A nanobody against an acidic face of adenylyl-sulfate kinase

How does a small protein hold on to a surface crowded with carboxylates? Such groups are comfortable in water, and a binder that covers them has to repay the water it displaces. That is the problem posed by our site on adenylyl-sulfate kinase from Gammaproteobacteria, and our binder is a nanobody of 121 residues. Every structure and binding outcome here is a computational estimate, and none has been measured.

Here is the target: MQTSVIPHIFPSELATSKSSGKIIWLYGLSGAGKSTIAQEAQLILKSYKKSCFILDGDDLRTGLNSDLDFTEQGREENLRRAAEVAILLSRTCDVVICTFITPKLSYRELVEDIFENHNTQLACINTPLSECEKRDTKGLYKKARNGEVQYFTGISSPYDFPTDEAININTMNHTAYESAINLLKQCNLIL

And here is the starting nanobody: QVQLVESGGGLVQAGGSLRLSCAASGFTGSIRRMAWYRQAPGKEREWVAAIRTGSGNTRYADSVKGRFTISRDNAKNTVYLQMNSLKPEDTAVYYCNVRERISPYEYKDYWGQGTQVTVSA

Predicted structure:
């Protein structure tokens, strides 16, 4: 490995993804840090010359999934489509990171079922609601509290906390970089 | 009707090994995930290990990593827990937990009656 000066990524550990890439499904509240952590993870993977595509739920809803509402049926179909797209992307990317709220345990099971025969890991970006509201960088929590946004997870729509068997990324007192490192370690992508 | 039958519990000295099994039958839907939980006297039930039936992916609680191995026989709908290097702290009733997919968006968990594991000092 003449070109690798980056310690701690083990080429043989990434080799298990060579027939198809690894899919990481990040879930958690709006404002939890899913996109930021995915971006940091992508930069880390790029430094090891591994391709990484970030499939963002907001991006899909402006295009492919623009026909879907935020009812339970609309959310289920949104996640079903997103999971199938992630599978297609995994054929050409070393890693696909999906950033979707995925608020119910049943939605997480649906995603697991679609990923049944694929190299996947689900992980929760586990930032408490109070911290997500405090951050509120896009003003969405304020709008949801004012009734200007309906079906807002954690405010006007329920959110199921992850079970103790789930991969949990605790973001409190950690930088996005530290959280991304933790994620990649727990997904067996770095040492 | 759904049945979960655990077996393999017993008394063993610290450092010893046991192998638990749980045979699942009577399901009309597909089994998606099988797991082991345990409950020590006076404590809450805690998760020990899980295996996804399709992928074969496994996960373990930190307290058992490197000592316990979960596996399954797909043909028999049976899940196993190989417990090595047992400690007195592993003393508990061990419960099989199975998750069934009822419909495309609906899942149900089932619990066995439990099997006692006692690890003497």

Numbering runs sequentially along each chain, without an antibody scheme. The target offers E109, E112 and D113 on a helix, E116 in the following loop, and D164 and E165 in another loop. The nanobody meets them with R32 and R33 from CDR1, R52 and R59 from CDR2, and R99, R101, Y105 and Y107 from CDR3, along with framework W47. Each candidate is made from the running best and compared with it.

Candidate 1. We begin with R59->Y in CDR2 and Y105->F in CDR3, which together are predicted to diminish binding. R59 hydrogen-bonds to the backbone of target E165 and A166 and rests against I167. Tyrosine lies against E165 and A166 but bonds to Q121 instead, while F105 keeps the old contacts with target E76 and L110. Elsewhere some contacts form and others go, including the salt bridge from binder R52 to D113. Position 59 is the likelier culprit, though the edits are not separated. We keep the starting design.

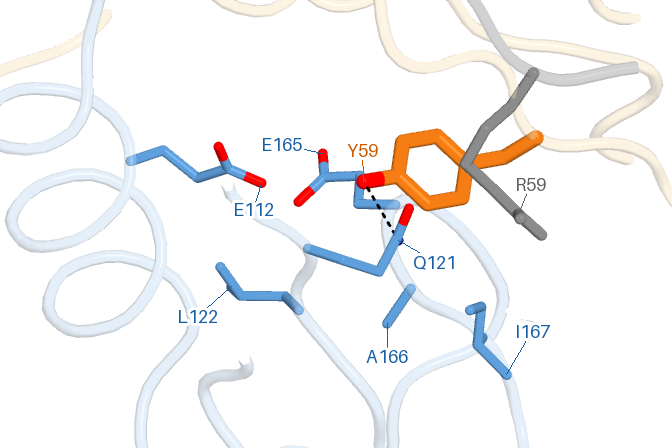
R59->Y near target Q121, E165, A166 and I167, with the old side chain gray, the new one orange and target residues blue. Dashes in these pictures mark polar contacts in a single prediction; the text follows the consensus of the predictions, so the two can differ.

Candidate 2. S55->K, in CDR2, leaves predicted binding about where it was. Serine makes a backbone-to-backbone hydrogen bond with target E116, whereas lysine leans on N117 and finds no salt bridge. Extra positive charge apparently earns little without a partner, and the edit is set aside.

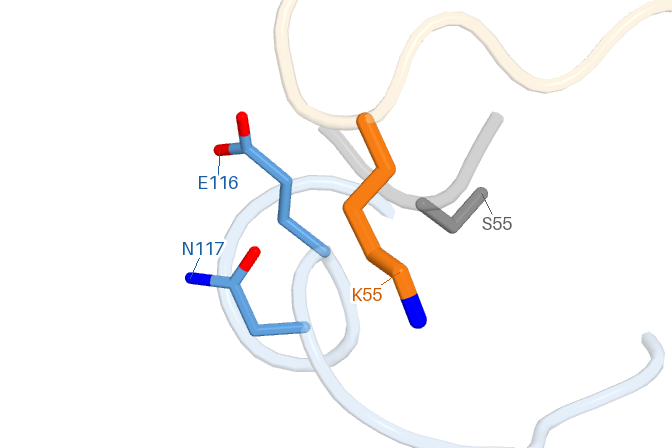
S55->K beside target E116 and N117.

Candidate 3. With R59->L and Y107->T in CDR3, the nanobody is far less likely to bind, by the model. Binder Y107 had lain across target S106, E109 and D113, hydrogen-bonding to D113 and the helix backbone. Threonine is much shorter, and leucine cannot supply the side-chain hydrogen bonds of R59. No reliable pose emerges, so we cannot apportion the damage.

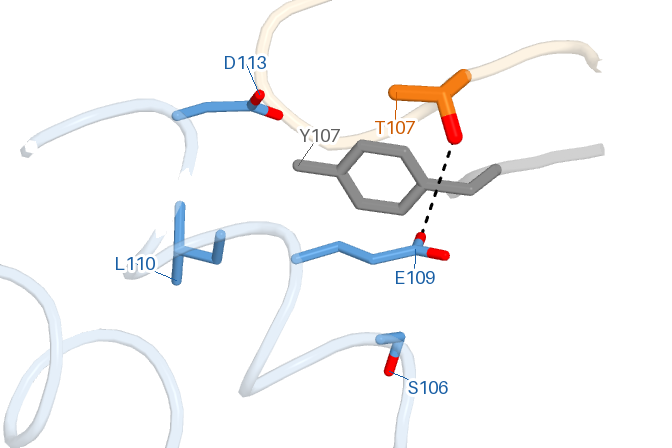
Y107->T with target S106, E109, L110 and D113.

Candidate 4. R99->P, in CDR3, comes out far behind in the prediction. The arginine lies against target E109 and forms a salt bridge with it, and the variant cannot be placed with confidence. Proline removes the charge and also constrains the backbone, and either could be responsible.

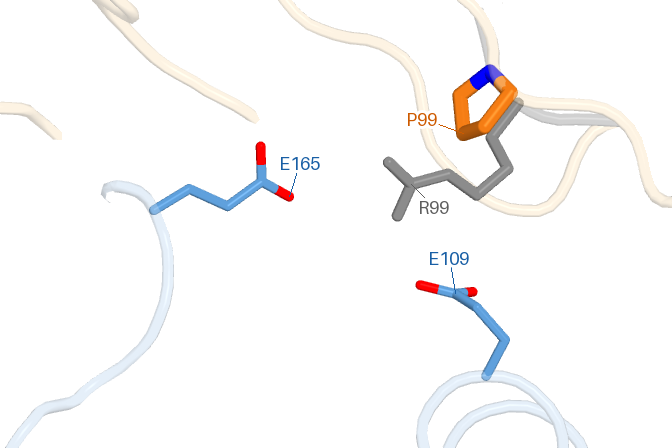
R99->P laid onto the earlier design's pose, near target E109 and E165.

Candidate 5. Combining R99->P with Y107->K is predicted to diminish binding severely. Both original residues touch target E109, and again we get no trustworthy complex. Lysine does not rescue the proline, but that tells us little about lysine alone.

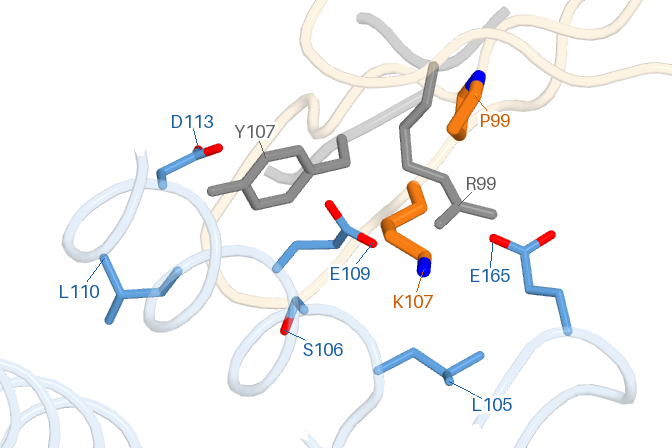
Y107->K and R99->P laid onto the earlier design's pose, near target S106, E109, L110, D113 and E165.

Candidate 6. R52->K, in CDR2, makes binding much less likely, by the model. R52 bridges target E109 and D113 while resting on E112; with lysine, the pose becomes uncertain. Notice that the charge is unchanged. We can infer that this spot needs the reach and broad guanidinium group of arginine, which can engage neighbouring carboxylates at once.

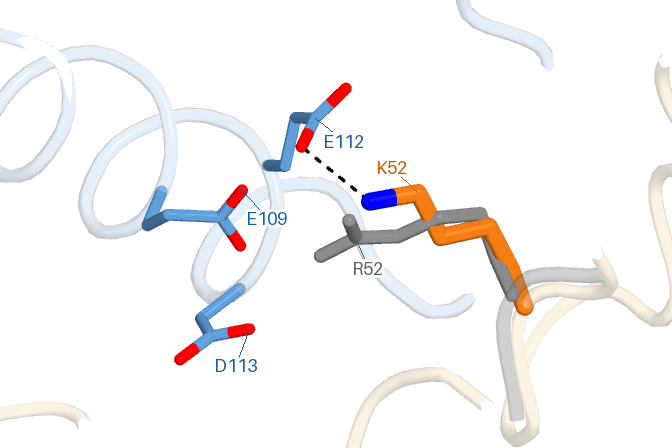
R52->K among target E109, E112 and D113.

Candidate 7. Next is R32->Y in CDR1, and it falls far behind in the prediction. R32 forms salt bridges with target D113 and E116, and the tyrosine variant has no dependable pose. A neutral ring presumably cannot compensate that pair of charges. The starting design remains the running best.

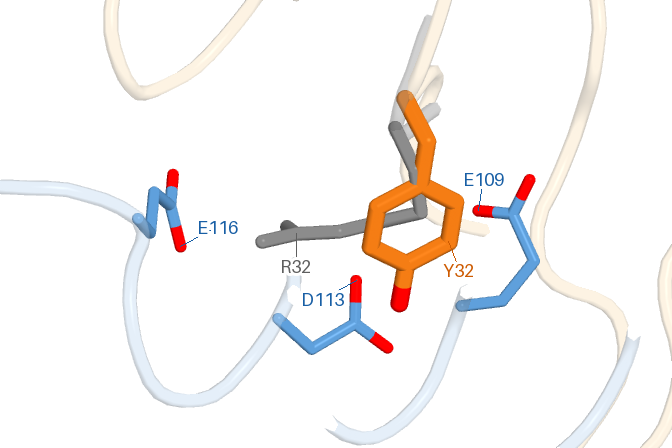
R32->Y near target E109, D113 and E116.

Candidate 8. Y105->L is predicted to boost binding. The tyrosine sits against target E76 and L110; leucine keeps those contacts and also reaches the target's own Y107. A compact hydrophobic side chain may simply fit this partly nonpolar patch better. This becomes the running best.

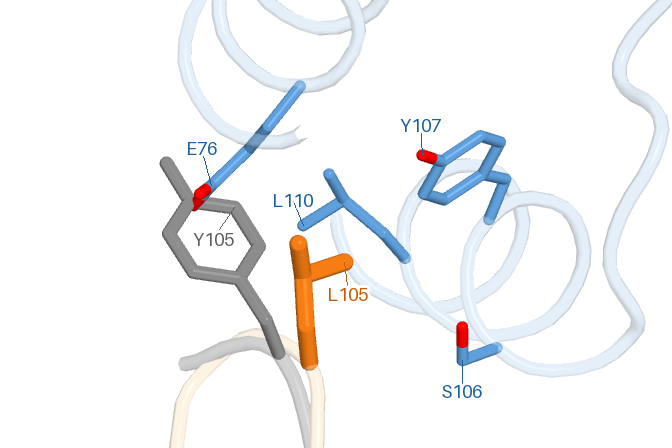
Y105->L against target E76, S106, Y107 and L110.

Candidate 9. S55->Y, together with P104->R in CDR3, comes out ahead in the prediction. In the running best, S55 merely rests on target E116. Y55 makes the backbone hydrogen bond and spreads over N117, H118 and N119, while neighbouring binder N57 gains bonds to T120 and the backbone of H118. P104 only grazes target E76 and L110, but arginine forms a salt bridge with E76, despite the like charge of target R80 nearby. Either edit could be helping, and both are carried forward.

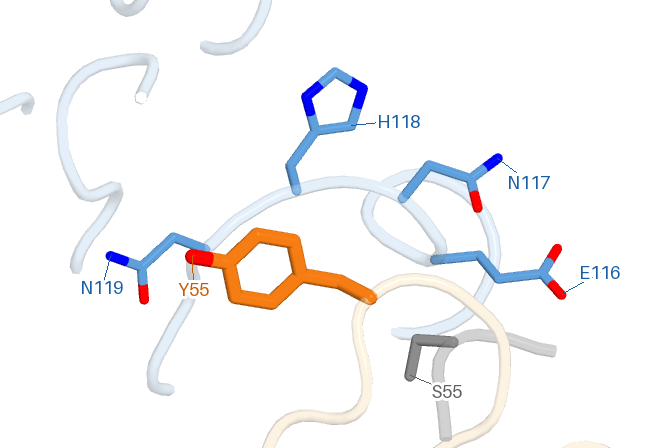
S55->Y along target E116, N117, H118 and N119.

Candidate 10. Y55->N makes no appreciable difference to predicted binding. Asparagine keeps the backbone bond to target E116 and trades the ring's packing for a hydrogen bond to the H118 backbone, while binder N57 loses its recently gained bonds. So an aromatic ring seems optional here. Y55 stays.

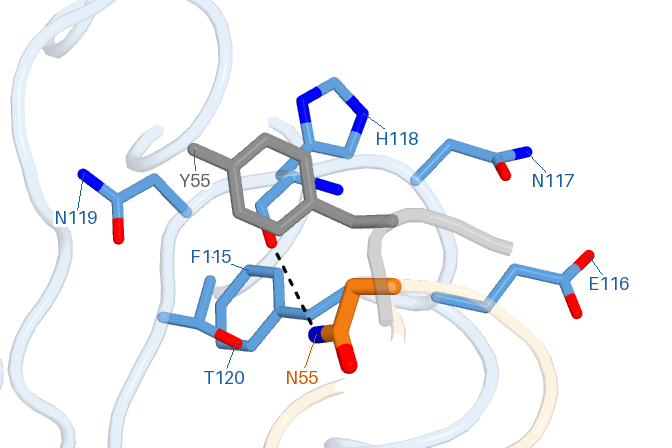
Y55->N beside the target stretch from F115 to T120.

Candidate 11. With T53->L and N57->H, both in CDR2, the prediction is roughly level. Position 53 hardly reaches target E116 with either side chain. Histidine keeps a bond to the T120 backbone but exchanges the other contacts of N57, at H118 and T120, for N119. It looks like an even trade, and neither edit is kept.

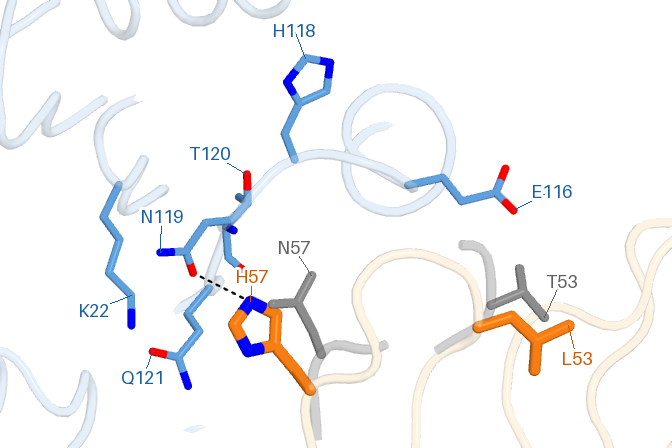
N57->H and T53->L near target E116, H118, N119 and T120.

Candidate 12. Y55->N paired with Y107->N is predicted to diminish binding sharply. N55 retains the backbone bond to target E116, but N107 only brushes E109, giving up the tyrosine's packing and its hydrogen bond to D113. Since Y55->N alone is about neutral, the evidence points to the loss of binder Y107.

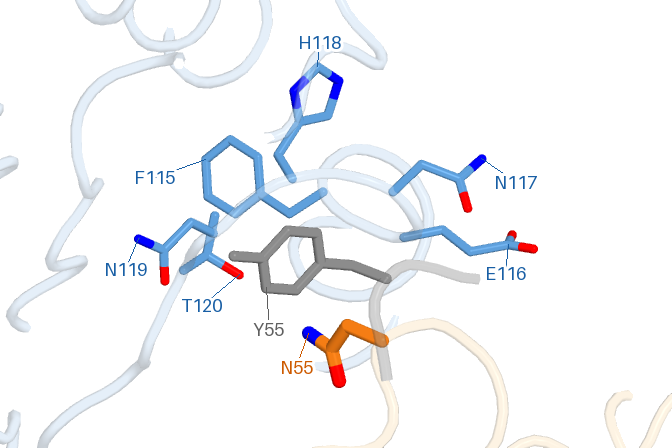
Y55->N with target residues F115 through T120.

Candidate 13. G54->H in CDR2, with R59->M, leaves the nanobody far less likely to bind, by the model. G54 sits at the fringe of target E116 and N117, and no credible pose shows us the replacements. Methionine cannot make the arginine's bonds to the backbone of target E165 and A166, and histidine may strain a turn that suits glycine. Both explanations remain open.

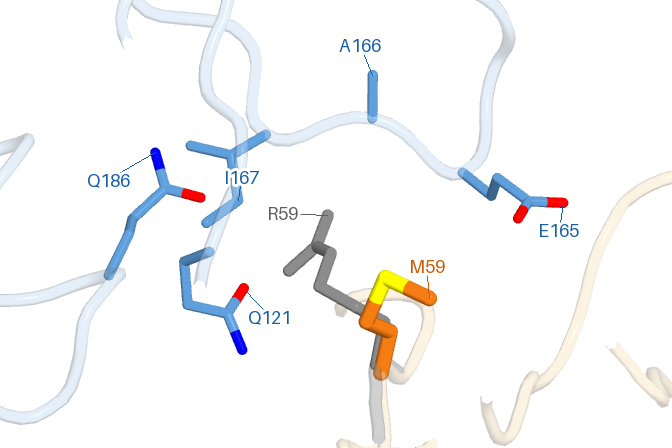
R59->M laid onto the earlier design's pose, near target Q121, E165, A166, I167 and Q186.

Candidate 14. R99->Y and Y107->K land far behind in the prediction. The positions effectively swap jobs: Y99 now hydrogen-bonds to target D113, and K107 forms the salt bridge with E109. Meanwhile, binder R52 loses its own bridge to E109, and contacts from binder N57 and L105 drop away. Supplying similar groups from different positions seems to disturb the wider network.

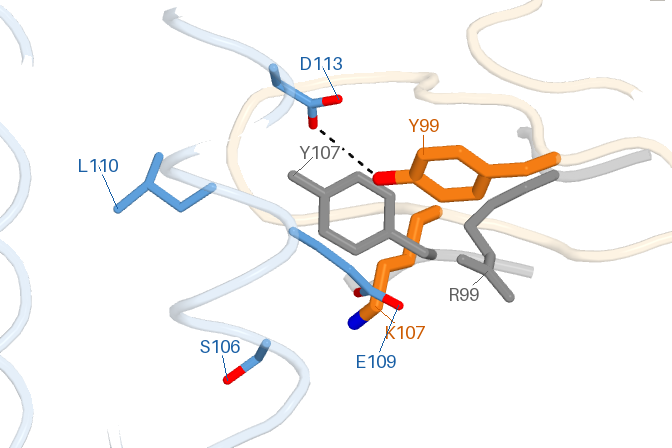
Y107->K and R99->Y facing target S106, E109, L110 and D113.

Candidate 15. T53->V is predicted to boost binding. Like threonine, valine scarcely touches target E116, and the only new contact is binder R101 settling against D113. The contacts do not really explain this gain. We carry V53 into the running best.

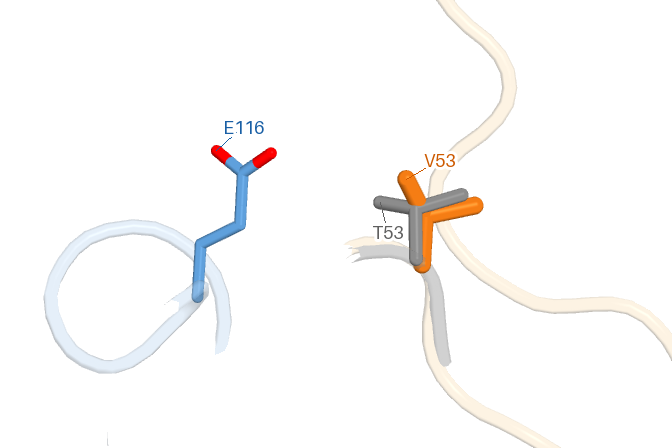
T53->V near target E116.

Candidate 16. R52->Y comes out far behind in the prediction. R52 by now forms salt bridges with target E109, E112 and D113, whereas tyrosine hydrogen-bonds to E165 instead. The pose shifts, and binder R32, N57 and R59 each lose an interaction. As with lysine, the result suggests that arginine here anchors the whole arrangement. The edit is dropped.

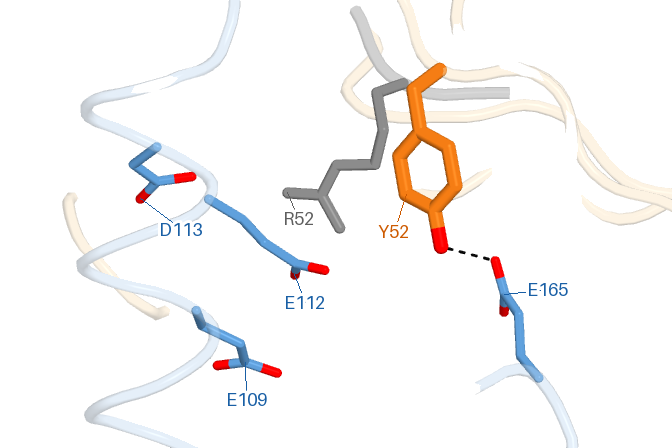
R52->Y with target E109, E112, D113 and E165.

The overall best is therefore candidate 15, carrying T53->V, S55->Y, P104->R and Y105->L. It has a confidently modelled interface and is predicted to bind far better than the start.

Its sequence is: QVQLVESGGGLVQAGGSLRLSCAASGFTGSIRRMAWYRQAPGKEREWVAAIRVGYGNTRYADSVKGRFTISRDNAKNTVYLQMNSLKPEDTAVYYCNVRERISRLEYKDYWGQGTQVTVSA

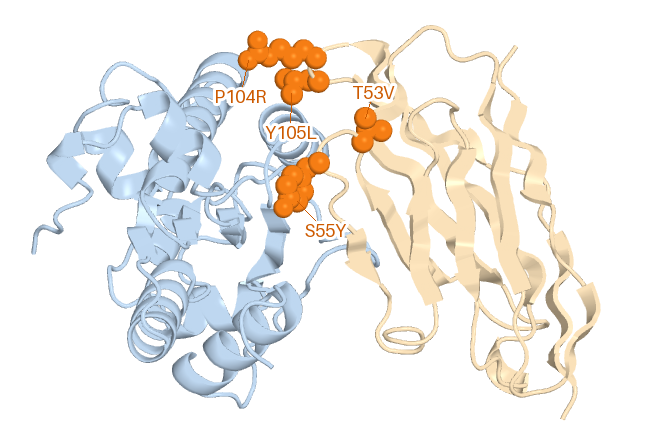
The final complex, with the target pale blue, the binder pale orange and side chains that differ from the start as orange spheres.

So what does this target want? The predictions favor a core of binder arginines: R52 against target E109, E112 and D113, R32 against D113 and E116, and probably R99 against E109. Beside them, they favor binder Y107, whose ring covers the helix while bonding to D113. R59 also looks worth keeping for the target backbone at E165 and A166, though it is never changed alone. Binder R33, W47 and R101 make contacts too, but go untested.

The predicted gains lie around that core: leucine at binder position 105 against target L110, valine at 53, and arginine at 104 facing target E76, introduced together with tyrosine at 55, where asparagine does about as well. The predictions argue against proline at 99, replacing the core arginines with aromatic rings, shrinking binder Y107, and treating lysine as a substitute for R52. On this acidic surface, the shape and placement of a positive group appear to matter as much as its charge.